# Designing a minibinder for a phage head-tail joining protein

A tryptophan on a strand of the phage head-tail joining protein was the landmark of this site, with arginines on one hand and a stretch of nonpolar residues on the other. The starting design was a helical minibinder of 94 residues. All structures and changes in binding described here came from computation, and none was measured.

Target sequence: MAGGRLSDRIRVQRMVREGSTITGWADLELTPGVPLVLWADMNETPGGDTTVGGRQEAARQATIRLRATMPAYQVEASDRIVARGAVWKIRGAPAQSEARADVLVIACEEWVQPPDFGD

Starting binder sequence: PSEEVSAAYEFLDILASPAPREEKREAWRRFVELVRRVAEEDGGPEIFNQFNLDPDDYDNLDYLYYILAFLFKRNGLDVEEAEELLRRLARERQ

Structure prediction before any mutation:
Amino acid sequence: MAGGRLSDRIRVQRMVREGSTITGWADLELTPGVPLVLWADMNETPGGDTTVGGRQEAARQATIRLRATMPAYQVEASDRIVARGAVWKIRGAPAQSEARADVLVIACEEWVQPPDFGD
Amino acid sequence: PSEEVSAAYEFLDILASPAPREEKREAWRRFVELVRRVAEEDGGPEIFNQFNLDPDDYDNLDYLYYILAFLFKRNGLDVEEAEELLRRLARERQ
Repeated sequence: MAGGRLSDRIRVQRMVREGSTITGWADLELTPGVPLVLWADMNETPGGDTTVGGRQEAARQATIRLRATMPAYQVEASDRIVARGAVWKIRGAPAQSEARADVLVIACEEWVQPPDFGD
Repeated sequence: PSEEVSAAYEFLDILASPAPREEKREAWRRFVELVRRVAEEDGGPEIFNQFNLDPDDYDNLDYLYYILAFLFKRNGLDVEEAEELLRRLARERQ
């Protein structure tokens, strides 16, 4: 029982580039036509406030726990997570749990105004 | 209706049932062996060679999802149906 229930379904997105230019974000696929989706235990905490142009923006923080399996190892620090109706920016590289070697832990922060997909 | 899709439903039925753990482990082993044969014959995803398919992984929903997605897709079935089956399984096992 790797850190609780794995009741959350998460998708992973990765930047799309043309040369050095980022043109958008796309669902990462494990195999062609099959998006990289993972079952996870997601725990949210209230985020700190971020001030932008004199406006206060609240961003939630979350810890995501996953089974340490080959699909989960595809996730990189520069990716973003789509879960619970929100987009989450990954903070740092996914890491094995100190308590369980078969669990990966991802720290993330809600991306309150995520860039549009480059559909 | 292929034998491989029928085998998938049979395994999922066993997994969702009150069957003893050892019966579920045996069913998983048989099901995985069938999937590996199908993938090898059809040139399926090499990612299955990288899965840790220990008998104690019979309830690993990530492995199950990719196996079902492979089998459903090659049989013309909707991969979202595999997703829904596993969502029900996940809720029942909570």

The tryptophan, target W39, was met by binder L61 and D62 from helix 4 and R87 and A90 from helix 5. Binder D62 and E83 formed salt bridges with target R9, and D57 with target R67, while helix 3 lay against target L30, M70 and P71. Each mutant was made from, and compared with, the best design up to that point, called the template. All replacements were in the binder.

## A90V

Computed against the starting design, A90V was strongly positive for binding. Alanine in helix 5 had touched only target W39, whereas valine kept that contact and also reached S7. Its added methyl groups probably filled space beside the indole ring. This mutant became the template.

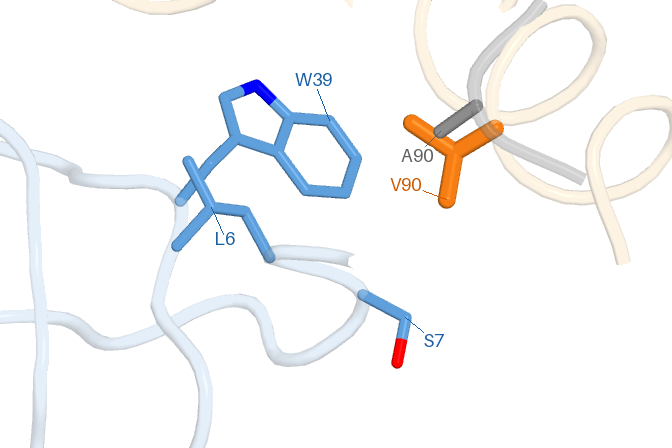
A90V with target L6, S7 and W39, showing the old side chain in gray, the new one in orange and target residues in blue. Only one of the repeated predictions is pictured each time, with dashes for its possible hydrogen bonds; some don't hold up in repeat predictions, and the text doesn't count them.

## F51Y, D57M and E83D

Together, F51Y, D57M and E83D were predicted to be unfavorable. F51 in helix 3 had rested against target M70 and P71, but the more polar tyrosine made no lasting contact. M57 touched target T69 and gave up the salt bridge to R67, which binder D59 took over. The shorter D83 still paired with target R9 but no longer lay along it. No one replacement could be blamed, and the template stood.

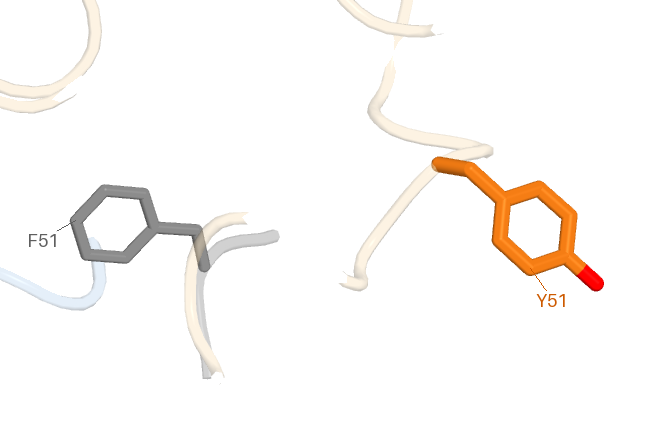
F51Y, with the old binder laid onto the new pose and no target residue near enough to draw.

## D62G

Introduced into the template, D62G was a large setback for predicted binding. The aspartate in helix 4 had paired with target R9, touched L38 and W39, and hydrogen-bonded to the W39 backbone. With glycine, the binder could not be placed reliably. Removing the side chain probably removed an anchor, and glycine may also have loosened the helix.

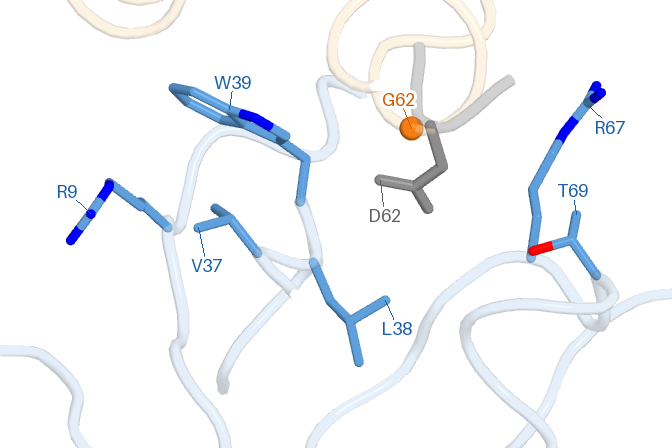
D62G with target R9, L38, W39 and R67.

## L86I

Binding was modelled for L86I, which hurt it. Both side chains touched target W39 from helix 5, and the only loss was distant, between binder I47 and target T31. The contacts did not explain the result, and leucine stayed.

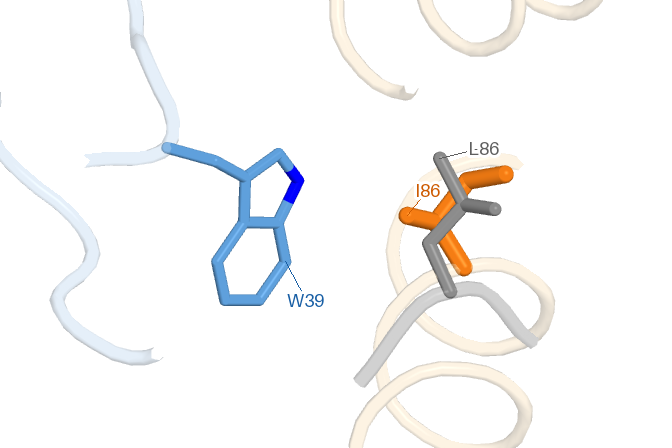
L86I beside target W39.

## I47S, Q50A and Y66W

With I47S, Q50A and Y66W, the binder was expected to bind about as tightly as the template, which was kept. The smaller residues at 47 and 50 let go of target L30, T31 and M70, and binder F51 also lost contact. W66 covered target L30, M70 and P71 but lacked the tyrosine's hydrogen bonds to the backbone of P35 and V37. Meanwhile binder Y65 bonded to the P35 backbone and A69 met target V34, so helix 4 may have made up for the withdrawal of helix 3.

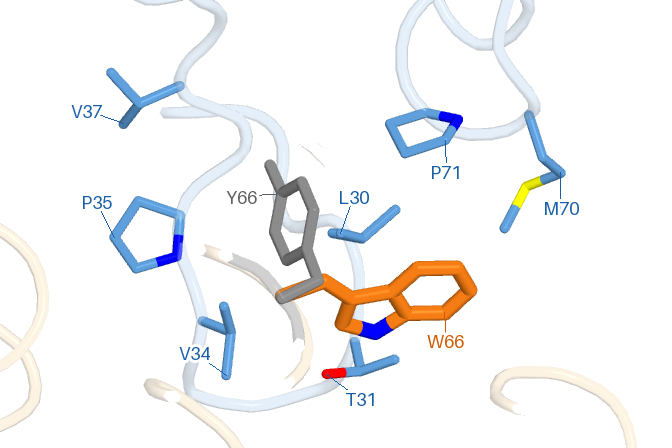
Y66W with target L30, V34, P35, V37, M70 and P71.

## D57Q

Per the model, D57Q probably impaired recognition of the target. The loop aspartate had formed a salt bridge with target R67, while neutral glutamine only grazed R67 and T69. Binder D59 picked up the arginine, but helix 3 lost contacts with target T31, M70 and P71. The substitute pairing apparently did not compensate, and D57 was retained.

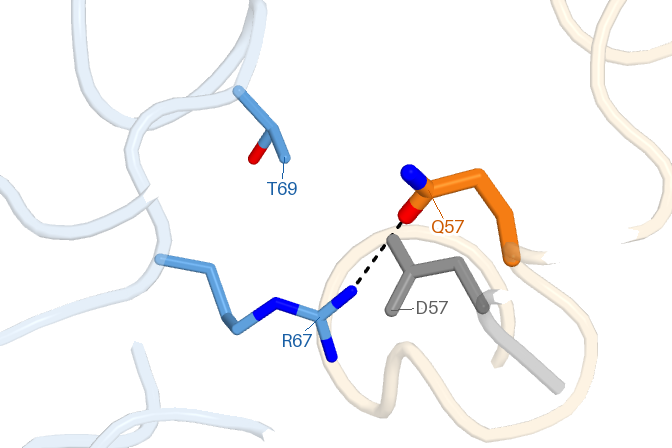
D57Q with target R67 and T69.

## R87L

Computed against the template, R87L was strongly negative for binding. The arginine in helix 5 had lain against target R9 and W39, despite sharing the charge of R9. Leucine kept only the W39 contact, while binder D62 lost its bridge to R9 and Y66 its bond to the P35 backbone. Removing the repulsion was not enough, perhaps because leucine offered the charged R9 no polar partner. The mutant was dropped.

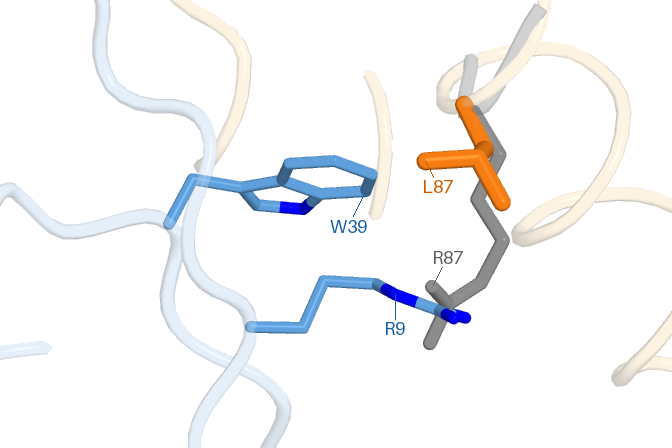
R87L with target R9 and W39.

## V90I

V90I was predicted to be unfavorable for the interaction. Isoleucine touched target S7 and W39 just as valine had, so its extra carbon found no new partner. Elsewhere, binder K73 lost a hydrogen bond to the target P32 backbone and R87 left R9, although D59 and N60 engaged R67. The bulkier branch may have shifted the binder, and valine stayed.

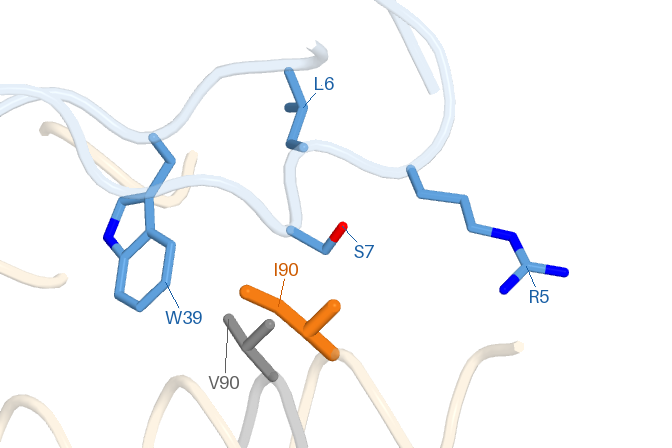
V90I with target R5, L6, S7 and W39.

## D62E

In this binder, D62E was a severe setback for computed binding. Glutamate preserved the charge, yet no dependable arrangement of the complex emerged. As with glycine, the aspartate was what was missing, which suggested that its exact reach to the target W39 backbone mattered beyond charge alone.

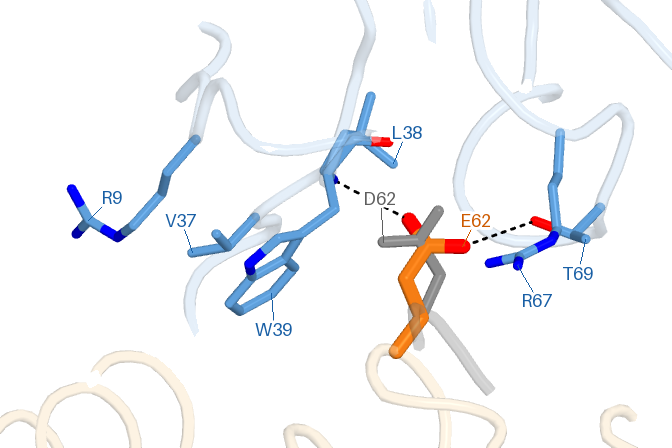
D62E with target R9, L38, W39 and R67.

## Q50E, D59Y and L86E

Binding was modelled for Q50E, D59Y and L86E, which together hurt it badly. The template had Q50 against target M70, D59 at the fringe of R67 and L86 against W39. The mutant's placement was too uncertain to read contacts from. Putting carboxylates against nonpolar surfaces could have been costly, but the replacements were not tested separately, and none was kept.

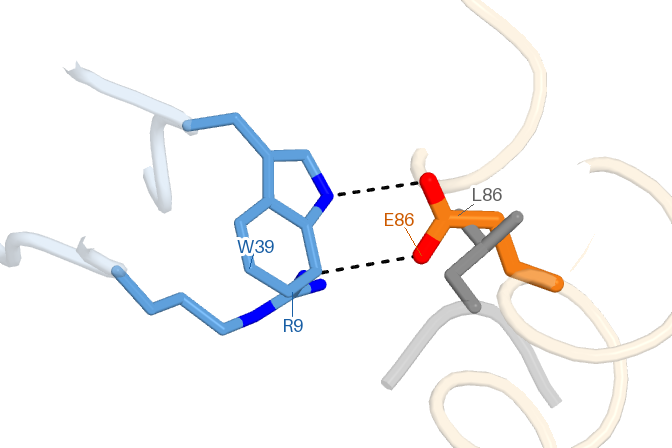
L86E with target R9 and W39.

## N60S, L61Q and V90T

With N60S, L61Q and V90T, the binder was expected to hold the target far more loosely. N60 had only brushed target R67 and T69, but L61 and V90 had both given W39 a hydrocarbon surface. Making both polar may have weakened that cover, though the lack of a trustworthy pose left the cause open. The template was unchanged.

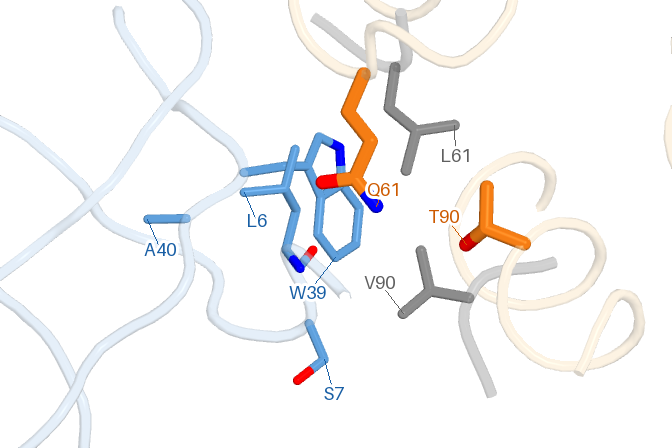
V90T and L61Q, laid onto the earlier design's pose, with target L6, S7, W39 and A40.

## E83D, V90T and R93D

Per the model, E83D, V90T and R93D probably impaired recognition severely. D83 again kept the salt bridge to target R9 without resting against it. T90 held W39 but lost S7, and D93 made no stable contact where arginine had skimmed target R5. Binder D57 also lost its bridge to R67. The added acid thus found no partner, and the losses could not be assigned to one replacement. The mutant was set aside.

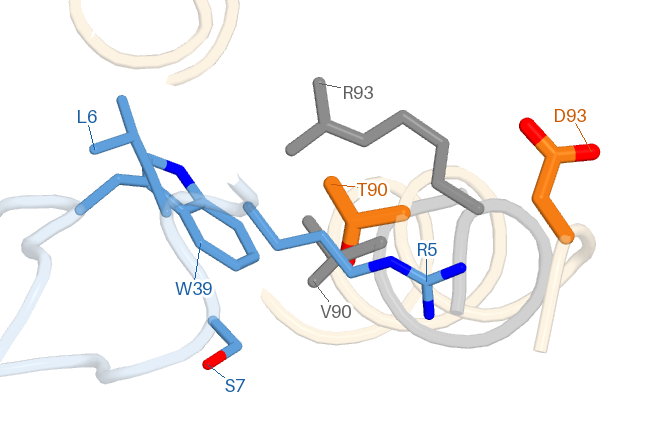
V90T and R93D with target R5, L6, S7 and W39.

## I47P, D62N and V90K

Computed against the template, the combination of I47P, D62N and V90K was strongly negative for binding, and the complex could not be modelled with confidence. Proline could have disturbed helix 3, where I47 had touched target L30, T31 and M70. Asparagine removed the charge at 62, and lysine brought a positive charge toward an arginine-rich surface. The result agreed with the other D62 mutants without isolating a cause, and nothing was carried forward.

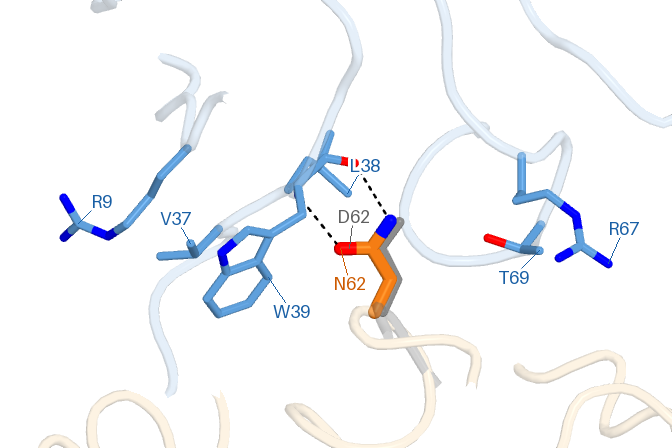
D62N with target R9, L38, W39 and R67.

## R87D

R87D was predicted to be favorable. Aspartate gave up the contact with target W39 but stayed against R9, putting an opposite charge where a like one had been. That probably explained the contrast with leucine, although no salt bridge from D87 appeared in this model. Binder D62 lost its R9 bridge here too, so that pairing seemed dispensable. Binder Y65 gained W39 and a bond to the P35 backbone, Y63 gained P71, and helix 3 loosened. This mutant became the template.

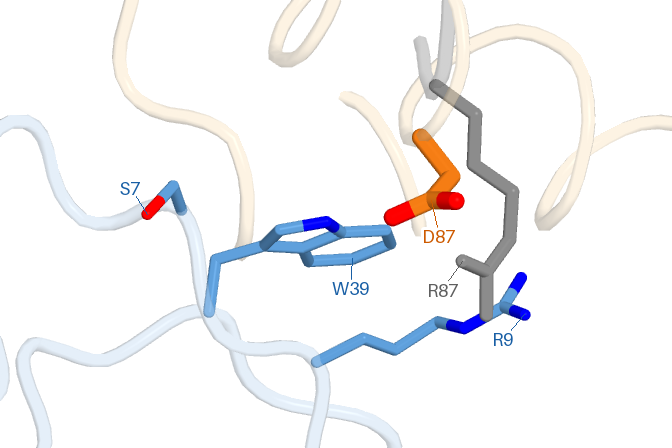
R87D with target S7, R9 and W39.

## I47T, L86V and V90Q

Introduced together, I47T, L86V and V90Q improved predicted binding. T47 gave up the contact with target M70, and V86 still touched W39. In this template V90 had reached only target S7, whereas Q90 touched L6, S7 and W39 and hydrogen-bonded to the R5 backbone. A flexible side chain with an amide tip plausibly suited this loop in a way isoleucine had not, but its share of the gain was not isolated. All three replacements entered the template.

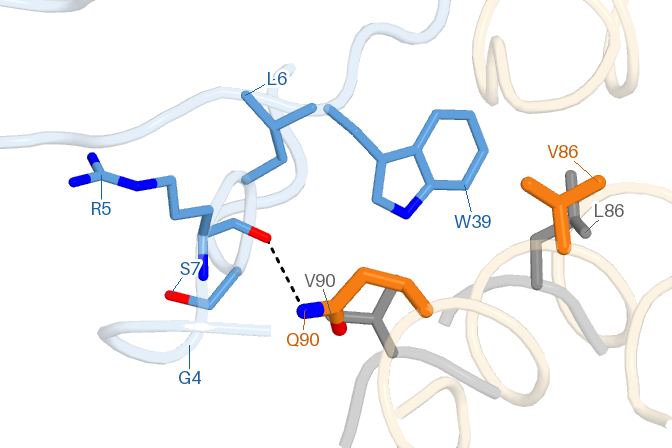
V90Q and L86V with target R5, L6, S7 and W39.

## Y65L, Y66V and Q94L

Binding was modelled for Y65L, Y66V and Q94L, which hurt it greatly. Y65 had spanned target V34, V37 and W39 and bonded to the P35 backbone, while Y66 had covered L30 and M70. The mutant gave no credible docked structure. Since the terminal Q94 had made no lasting contact, losing the broad aromatic rings of helix 4 was the likelier cause. The template was retained.

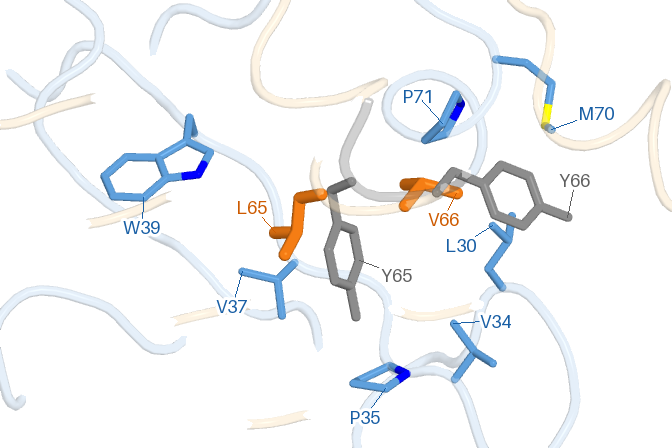
Y65L and Y66V with target L30, V34, P35, V37, W39 and M70.

## L61Q, Y65W and K73S

With L61Q, Y65W and K73S, the binder was expected to bind much more weakly. Q61 still touched target W39, but as a more polar neighbor. W65 kept the P35 backbone bond and the V37 and W39 contacts, while trading V34 for P35. S73 lost the lysine's hydrogen bond to the target P32 backbone, and binder Q90 slipped off S7. New contacts from binder D59 and N60 to target R67 apparently did not offset these changes, and the mutant was not kept.

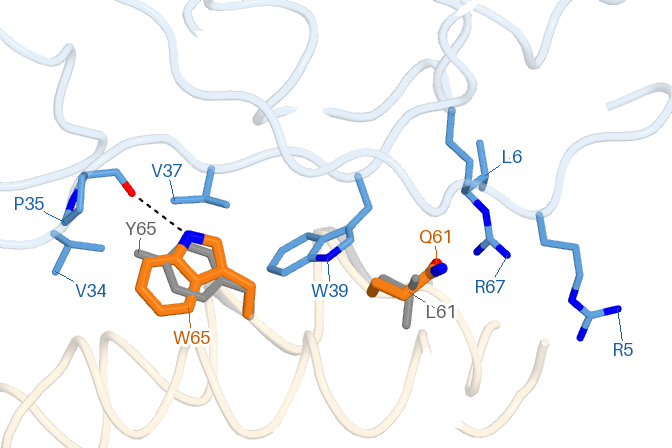
Y65W and L61Q with target V34, P35, V37, W39 and R67.

## What the predictions favored

The best design overall carried I47T, L86V, R87D and A90Q. It had a confidently modelled interface and was predicted to bind far better than the start.

Final binder sequence: PSEEVSAAYEFLDILASPAPREEKREAWRRFVELVRRVAEEDGGPETFNQFNLDPDDYDNLDYLYYILAFLFKRNGLDVEEAEELVDRLQRERQ

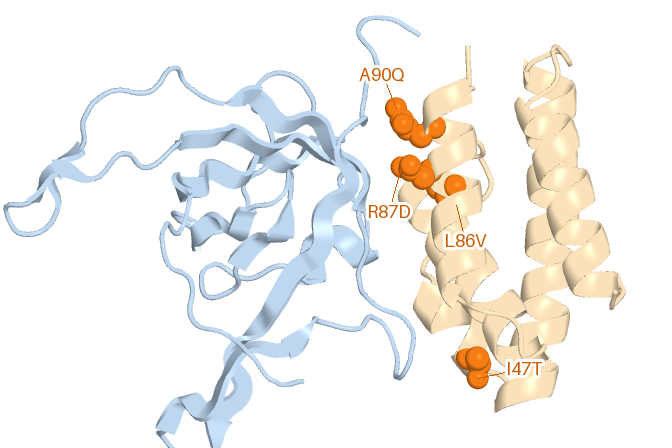
The final complex, with the target in pale blue, the binder in pale orange and side chains that differ from the start as orange spheres.

The predictions favored surrounding target W39 from helices 4 and 5. Binder L61 and V86 supplied nonpolar contact, and D62 bonded to its backbone. Aspartate at 62 was the clearest requirement, since neither glycine nor glutamate could stand in. Position 90 did best when it reached toward the target R5 to S7 loop, as valine or, with accompanying replacements, as glutamine. Simply adding nonpolar bulk there did not help.

The target's arginines favored acidic partners. In the final model, binder E83, E84 and D87 all formed salt bridges with R9, E83 also paired with R11, and D57 held R67. The nonpolar stretch around target L30, V34, V37, M70 and P71 favored aromatic cover from binder Y63, Y65 and Y66, with Y65 and K73 bonding to the backbone of P35 and P32. Helix 3 no longer made steady contact.

The predictions argued against replacing D62, neutralizing D57, placing leucine or arginine at 87 in preference to aspartate, and using isoleucine at 86 or 90. On weaker evidence from combined mutants, they also discouraged polar residues at 61, threonine at 90, shortening E83, and exchanging Y65 and Y66 for aliphatic residues.